# Substitutions in a minibinder against YigI

The target is the bacterial medium/long-chain acyl-CoA thioesterase YigI.

Target sequence: MGILNKNEVERIFSSAPFIADLGLELVSIEAGECRSRLVLANRHLQQDGFVHFGVQATVADHTAGAAGAAMARPGQIVLTSDFSLKLLRSAKGTHLECIATVLKAGSSLTVVESEVYCGTADNMRLVSKAAVTLAVVSPRDVPAKQA

Starting minibinder sequence: QNFDDDLSDYQVILESFRIWAEAYLLVAEEDGDEEGVALFRRFLAYLDQNPGGPDAEEIERFLEELRRYLAANGFSIASLERMRARFRAFLRSQ

Modelled complex:
Amino acid sequence: MGILNKNEVERIFSSAPFIADLGLELVSIEAGECRSRLVLANRHLQQDGFVHFGVQATVADHTAGAAGAAMARPGQIVLTSDFSLKLLRSAKGTHLECIATVLKAGSSLTVVESEVYCGTADNMRLVSKAAVTLAVVSPRDVPAKQA
Amino acid sequence: QNFDDDLSDYQVILESFRIWAEAYLLVAEEDGDEEGVALFRRFLAYLDQNPGGPDAEEIERFLEELRRYLAANGFSIASLERMRARFRAFLRSQ
């Protein structure tokens, strides 16, 4: 059981080993919005030198989860229950930026949109976009053997 | 390189609207908000009926109606305004 708020989300954003290894960095969390940034390296690329689909998906999902977690009430956590990513443009550049916007923070379901941009400082273009559905789980909803 | 298959700038804009509207339709359905369901379904139907080039003035009218709905119901308008800004920038580039 955990209560996640803005400060706690800021503290733990990069703590997951997968996220730390990826190098995804938190830029900001505001009411209903999370922004992140990833400096691109060779390990992020697919065989043709474009940003791997899985990197974009991870960036979109993690940033959305942070946005939703920051809006959860005490004792609640969020878990991704559905994720849909549309690749819109080929992704090549020096970094990714992601903007996750909470569309609705519901009692059982929080819906978030992630916009993933790629390029250089002078030219960032939208390369993918995700719709992310987060299940809002309260301590009583955590499976504890119904006992 | 598979970039012969990239969507045009206009298609990117339309797909961005679709993804956004489908997400809000889900929200409205889960909340039992009949007004929201009708509104987002009407916008999605409009996009479906105009896949090759919907009228820019009609899109702007829809976006303003959607913005008013979102604001009146306490939803964020930030994503809508980013999409609207990209749409307007595209139109100015024509």

All structures and binding changes here are computed predictions, not experimental observations.

## V12L + F75M + R86I

Predicted binding is greatly reduced by V12L + F75M + R86I, so the starting design remains the current lead. In binder helix 4, I86 loses arginine's salt bridge to target E115 and hydrogen bond to Y117. L12 keeps target L88 but loses R89, and M75 leaves target K104. The lost polar bonds are a plausible cause, though no substitution is isolated.

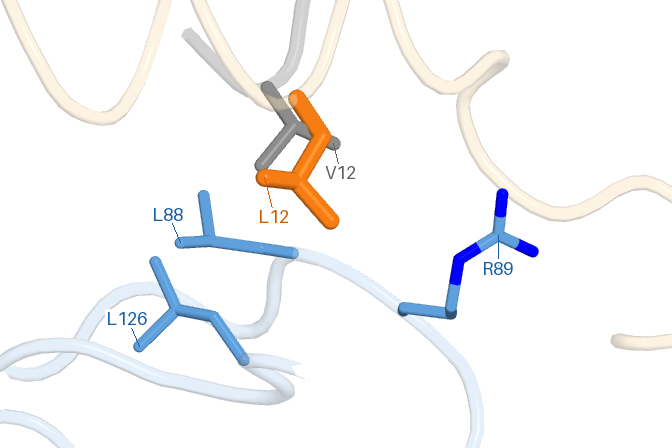
V12L near target L88, R89 and L126, with the old side chain gray, the new one orange and target residues blue. The close-ups each come from a single predicted structure, whose polar contacts are dashed; only those that persist from model to model count as bonds in the text.

## S16Y

S16Y sharply reduces predicted binding. The helix 1 serine hydrogen-bonds to target K129 through both side chain and backbone, whereas the mutant cannot be placed reliably. Tyrosine is probably too bulky here.

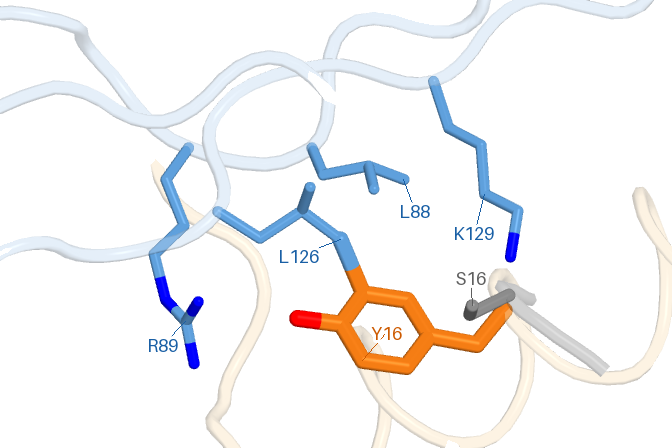
S16Y near target L88, R89, L126 and K129.

## L7P + D31E + R82Q

With L7P + D31E + R82Q, predicted binding is reduced. Loop residue P7 still rests on target L88, but E31 loses the salt bridge to target K104. In helix 4, neutral Q82 gives up salt bridges to target E33 and E115 and a hydrogen bond to T101. Lost charge pairing at either site could contribute.

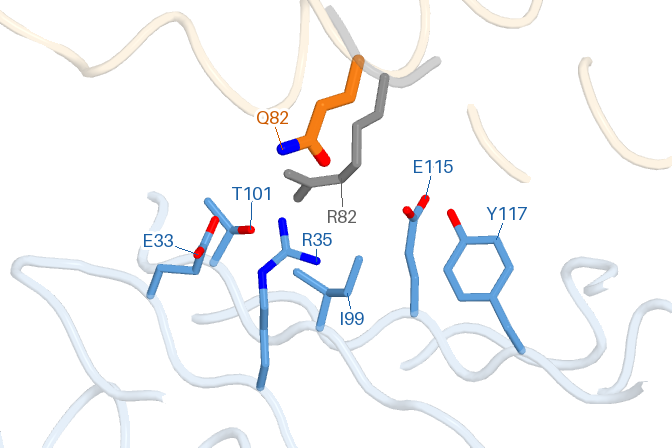
R82Q near target E33, R35, T101 and E115.

## F75R

F75R improves predicted binding, and this mutant becomes the current lead. The loop phenylalanine lies against target K104, and arginine puts a like charge beside that lysine. These contacts do not explain the gain.

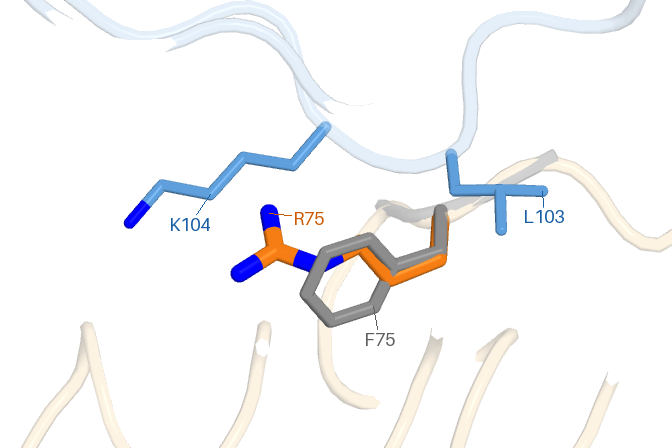
F75R beside target L103 and K104.

## I19V

Predicted binding is essentially unchanged by I19V, which is not kept. Both side chains reach target K86 and K129 from helix 1, suggesting that isoleucine's extra carbon adds little.

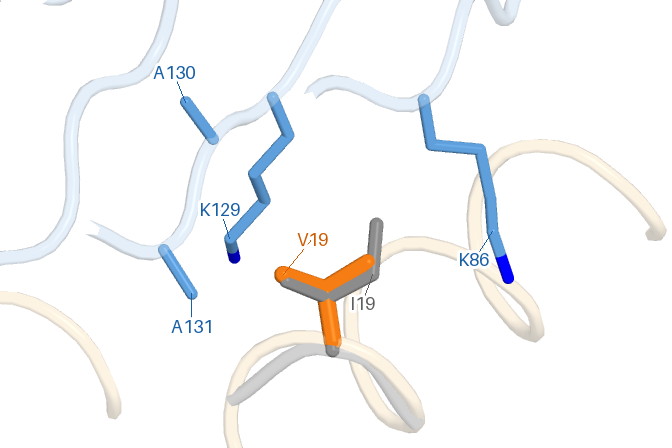
I19V near target K86 and K129.

## Q1N + F3P + V27I

Q1N + F3P + V27I gives improved predicted binding, and all three join F75R in the current lead. In the binder's N-terminal loop, N1 meets target L87 where Q1 has no stable partner, and P3 contacts target S90 as well as F50. In helix 1, the larger I27 adds target L103 to K104 and V111. Broader packing may explain the gain, but the credit cannot be divided.

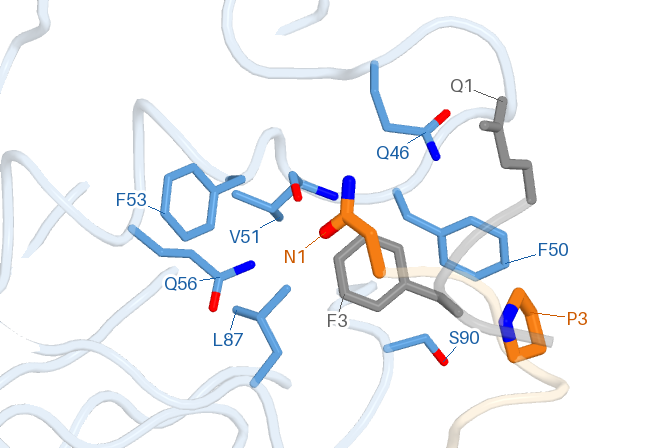
Q1N + F3P near target F50, L87 and S90, with the old binder overlaid on the new pose.

## P3M + D6W + V12E

The P3M + D6W + V12E mutant has reduced predicted binding. M3 loses target F50 and S90, and W6 loses aspartate's hydrogen bonds to S90. Binder N1 also leaves target L87, while binder L7 and S16 lose hydrogen bonds to target L88 and E115, respectively. E12 gains a salt bridge to target R89, apparently too little to offset a loosened loop.

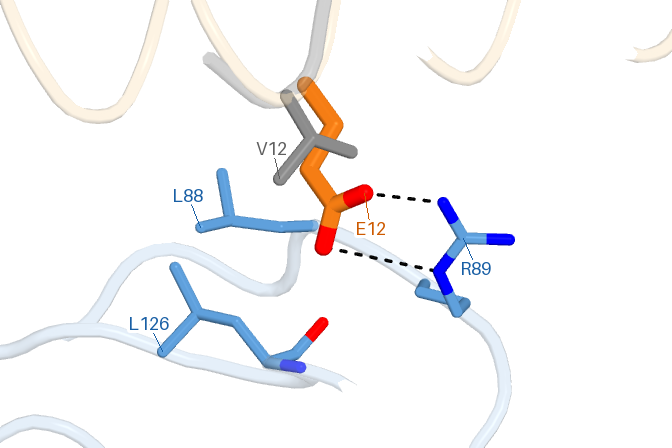
V12E near target L88, R89 and L126.

## A78R

A78R leaves predicted binding about the same and is not carried forward. Alanine has no lasting contact from this helix 4 position, while arginine forms salt bridges with target E30 and E33. Their benefit may be offset by the cost of shedding water and ordering a flexible side chain.

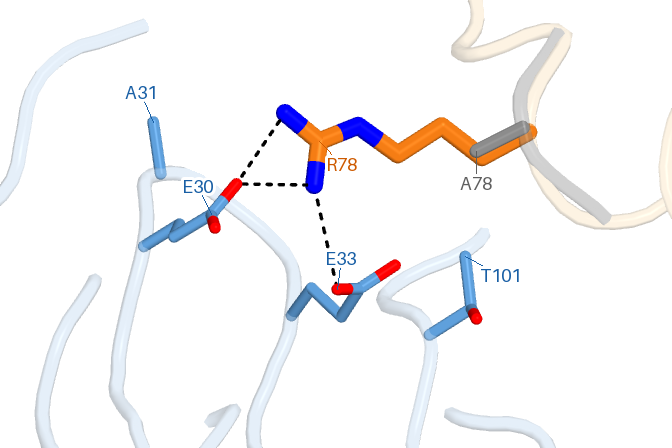
A78R near target E30 and E33.

## S79A

With S79A, predicted binding is effectively unchanged, and the current lead keeps serine. Alanine preserves the helix 4 contact with target T101 but cannot hydrogen-bond to E113, while binder E15 gains packing against target K86. The hydroxyl appears dispensable.

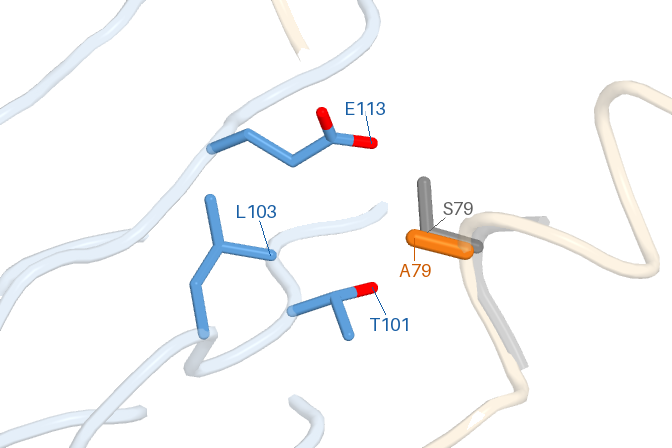
S79A near target T101, L103 and E113.

## M83R

Predicted binding is strongly reduced by M83R. The helix 4 methionine only grazes target E115 and K129. Arginine forms salt bridges with target E113 and E115 but sits near the positive K129. Binder S16 loses its bond to E115, and binder S79 and R82 lose theirs to E113, so the new charge seems to disrupt an existing network.

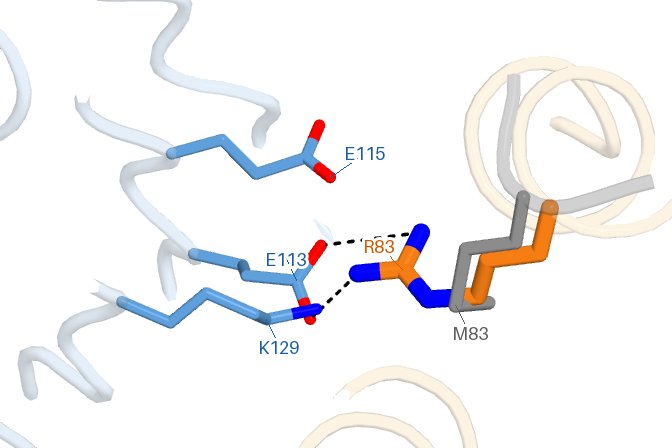
M83R near target E113, E115 and K129.

## I19V on the current lead

Repeated on the updated lead, I19V again leaves predicted binding about unchanged and is not adopted. Valine retains target K86 and K129, and added packing between binder E15 and target K86 brings no evident benefit.

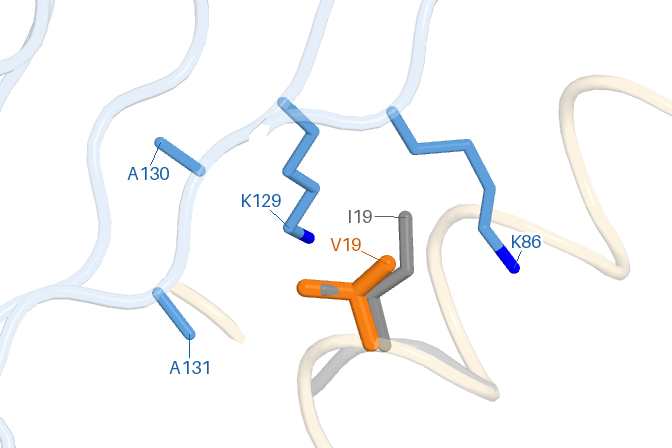
I19V beside target K86, K129, A130 and A131.

## G53N

G53N makes no appreciable difference to predicted binding, so glycine stays. Neither residue makes a stable target contact from this binder loop, which fits the result.

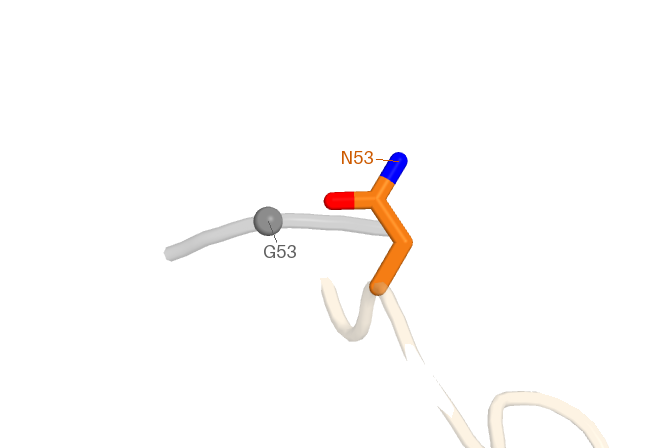
G53N, with no target residue close enough to draw.

## I19V + W20H + A78R

Predicted binding holds roughly level with I19V + W20H + A78R, and none is kept. In helix 1, W20 only brushes target L103, E113 and K129, whereas H20 hydrogen-bonds to E113. V19 keeps its partners, and R78 again pairs with target E30 and E33. However, binder R82 loses its salt bridge to E113, and binder R18 approaches the like-charged target K86. Gains and losses may cancel.

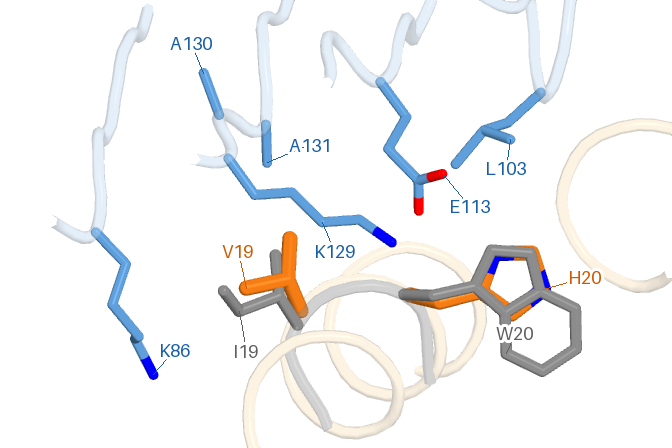
I19V + W20H near target K86, L103, E113 and K129.

## D9E + W20H + M83S

Together, D9E + W20H + M83S reduce predicted binding. E9 preserves the salt bridge to target R89, and S83, like methionine, makes only marginal contact. H20 again bonds to target E113 while binder R82 loses it, and binder S16 also loses target E115. A weakened polar network is a possible cause, with no single substitution clearly responsible.

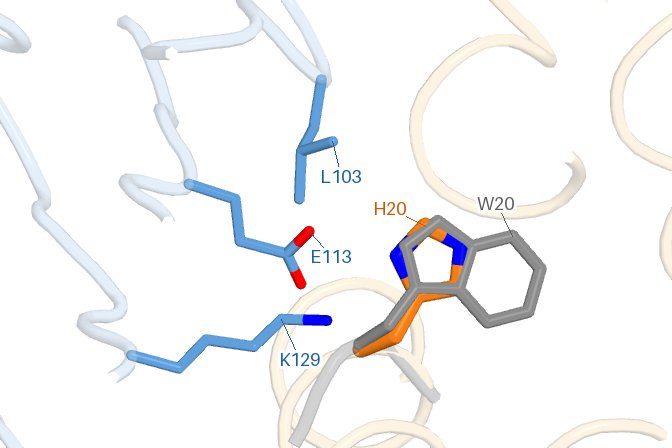
W20H near target L103, E113 and K129.

## S16N + W20Y + M83R

For S16N + W20Y + M83R, predicted binding is greatly reduced. N16 keeps serine's hydrogen bonds and adds packing against target L126 and K129, while Y20 stays as peripheral as tryptophan. R83 again pairs with target E113 and E115 as binder S79 and R82 lose E113. Since M83R alone causes a large drop, it is the likeliest cause.

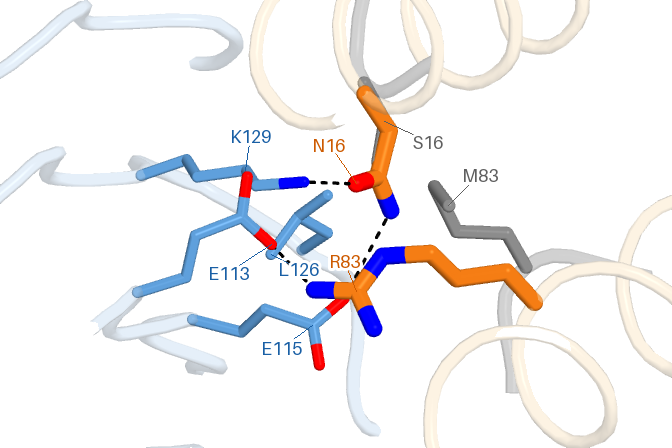
S16N + M83R near target E113, E115, L126 and K129.

## R82D

The charge reversal R82D reduces predicted binding. Arginine pairs with target E33, E113 and E115, lies against I99 and hydrogen-bonds to T101. Aspartate loses all of this and probably repels E115. Binder S16 also loses its side-chain hydrogen bonds. New contacts from binder D6 to target R125 and binder E30 to target L109 apparently fail to compensate.

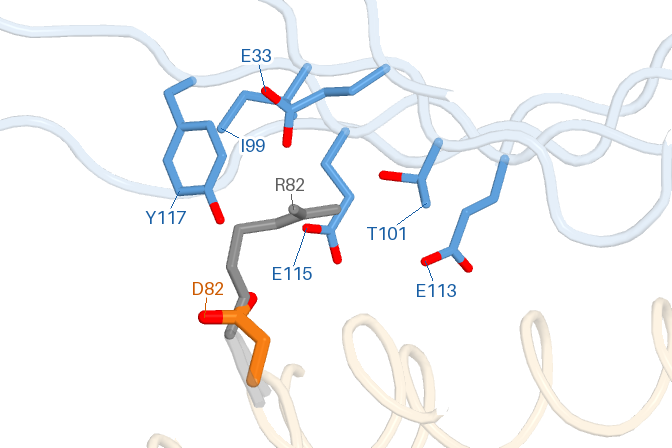
R82D near target E33, T101, E113 and E115.

## Y24L

Predicted binding is practically unchanged with Y24L, and tyrosine is retained. Leucine still contacts target L103 from helix 1 but cannot hydrogen-bond to its backbone, suggesting that hydrophobic contact suffices here.

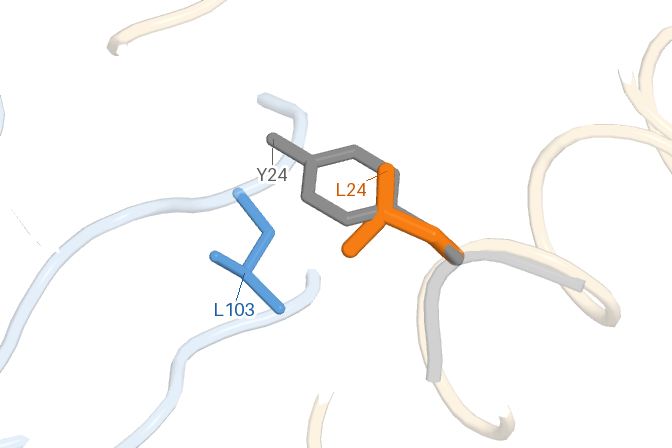
Y24L beside target L103.

## Final design

The best design carries Q1N + F3P + V27I + F75R. Its predicted binding is greatly improved over the start, and its interface is modelled with confidence.

Final sequence: NNPDDDLSDYQVILESFRIWAEAYLLIAEEDGDEEGVALFRRFLAYLDQNPGGPDAEEIERFLEELRRYLAANGRSIASLERMRARFRAFLRSQ

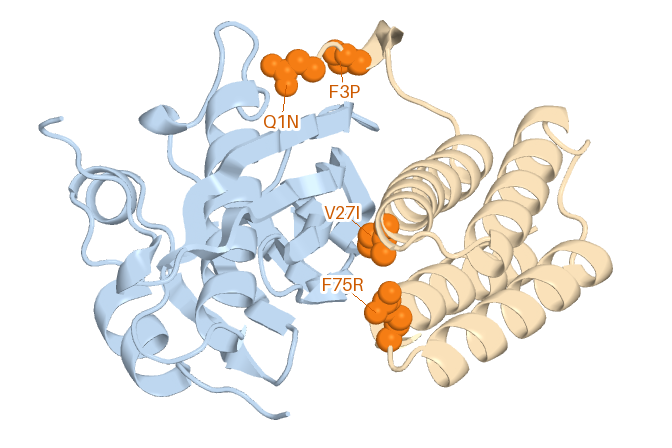
The final complex, with the target pale blue, the binder pale orange and side chains that differ from the start as orange spheres.

## What the predictions favor

Against the target strands bearing E33, E113 and E115, the predictions favor arginine at binder position 82 and probably at 86, which is changed only in combination. More positive charge is not automatically useful: arginine adds nothing at 78 and is strongly disfavored at 83, where it seems to compete for occupied partners. It helps at 75, for reasons the contacts leave unclear.

In binder helix 1, position 16 suits a small hydrogen-bonding residue facing target K129, and tyrosine there is best avoided. Hydrophobic residues at 12, 19, 24 and 27 cover target L88, K86, L103 and V111, flanked by binder D9 and D31 pairing with target R89 and K104. Valine at 19 and leucine at 24 are tolerated, as is alanine at 79 in helix 4.

The favored N-terminal loop has N1 and P3, which improve predicted binding as a group with I27, and keeps binder D6 and L7 hydrogen-bonded to target S90 and L88. Overall, the predictions favor extending packing while preserving these bonds and the network around binder S16 and R82, and they disfavor new salt bridges that come at the expense of several existing contacts.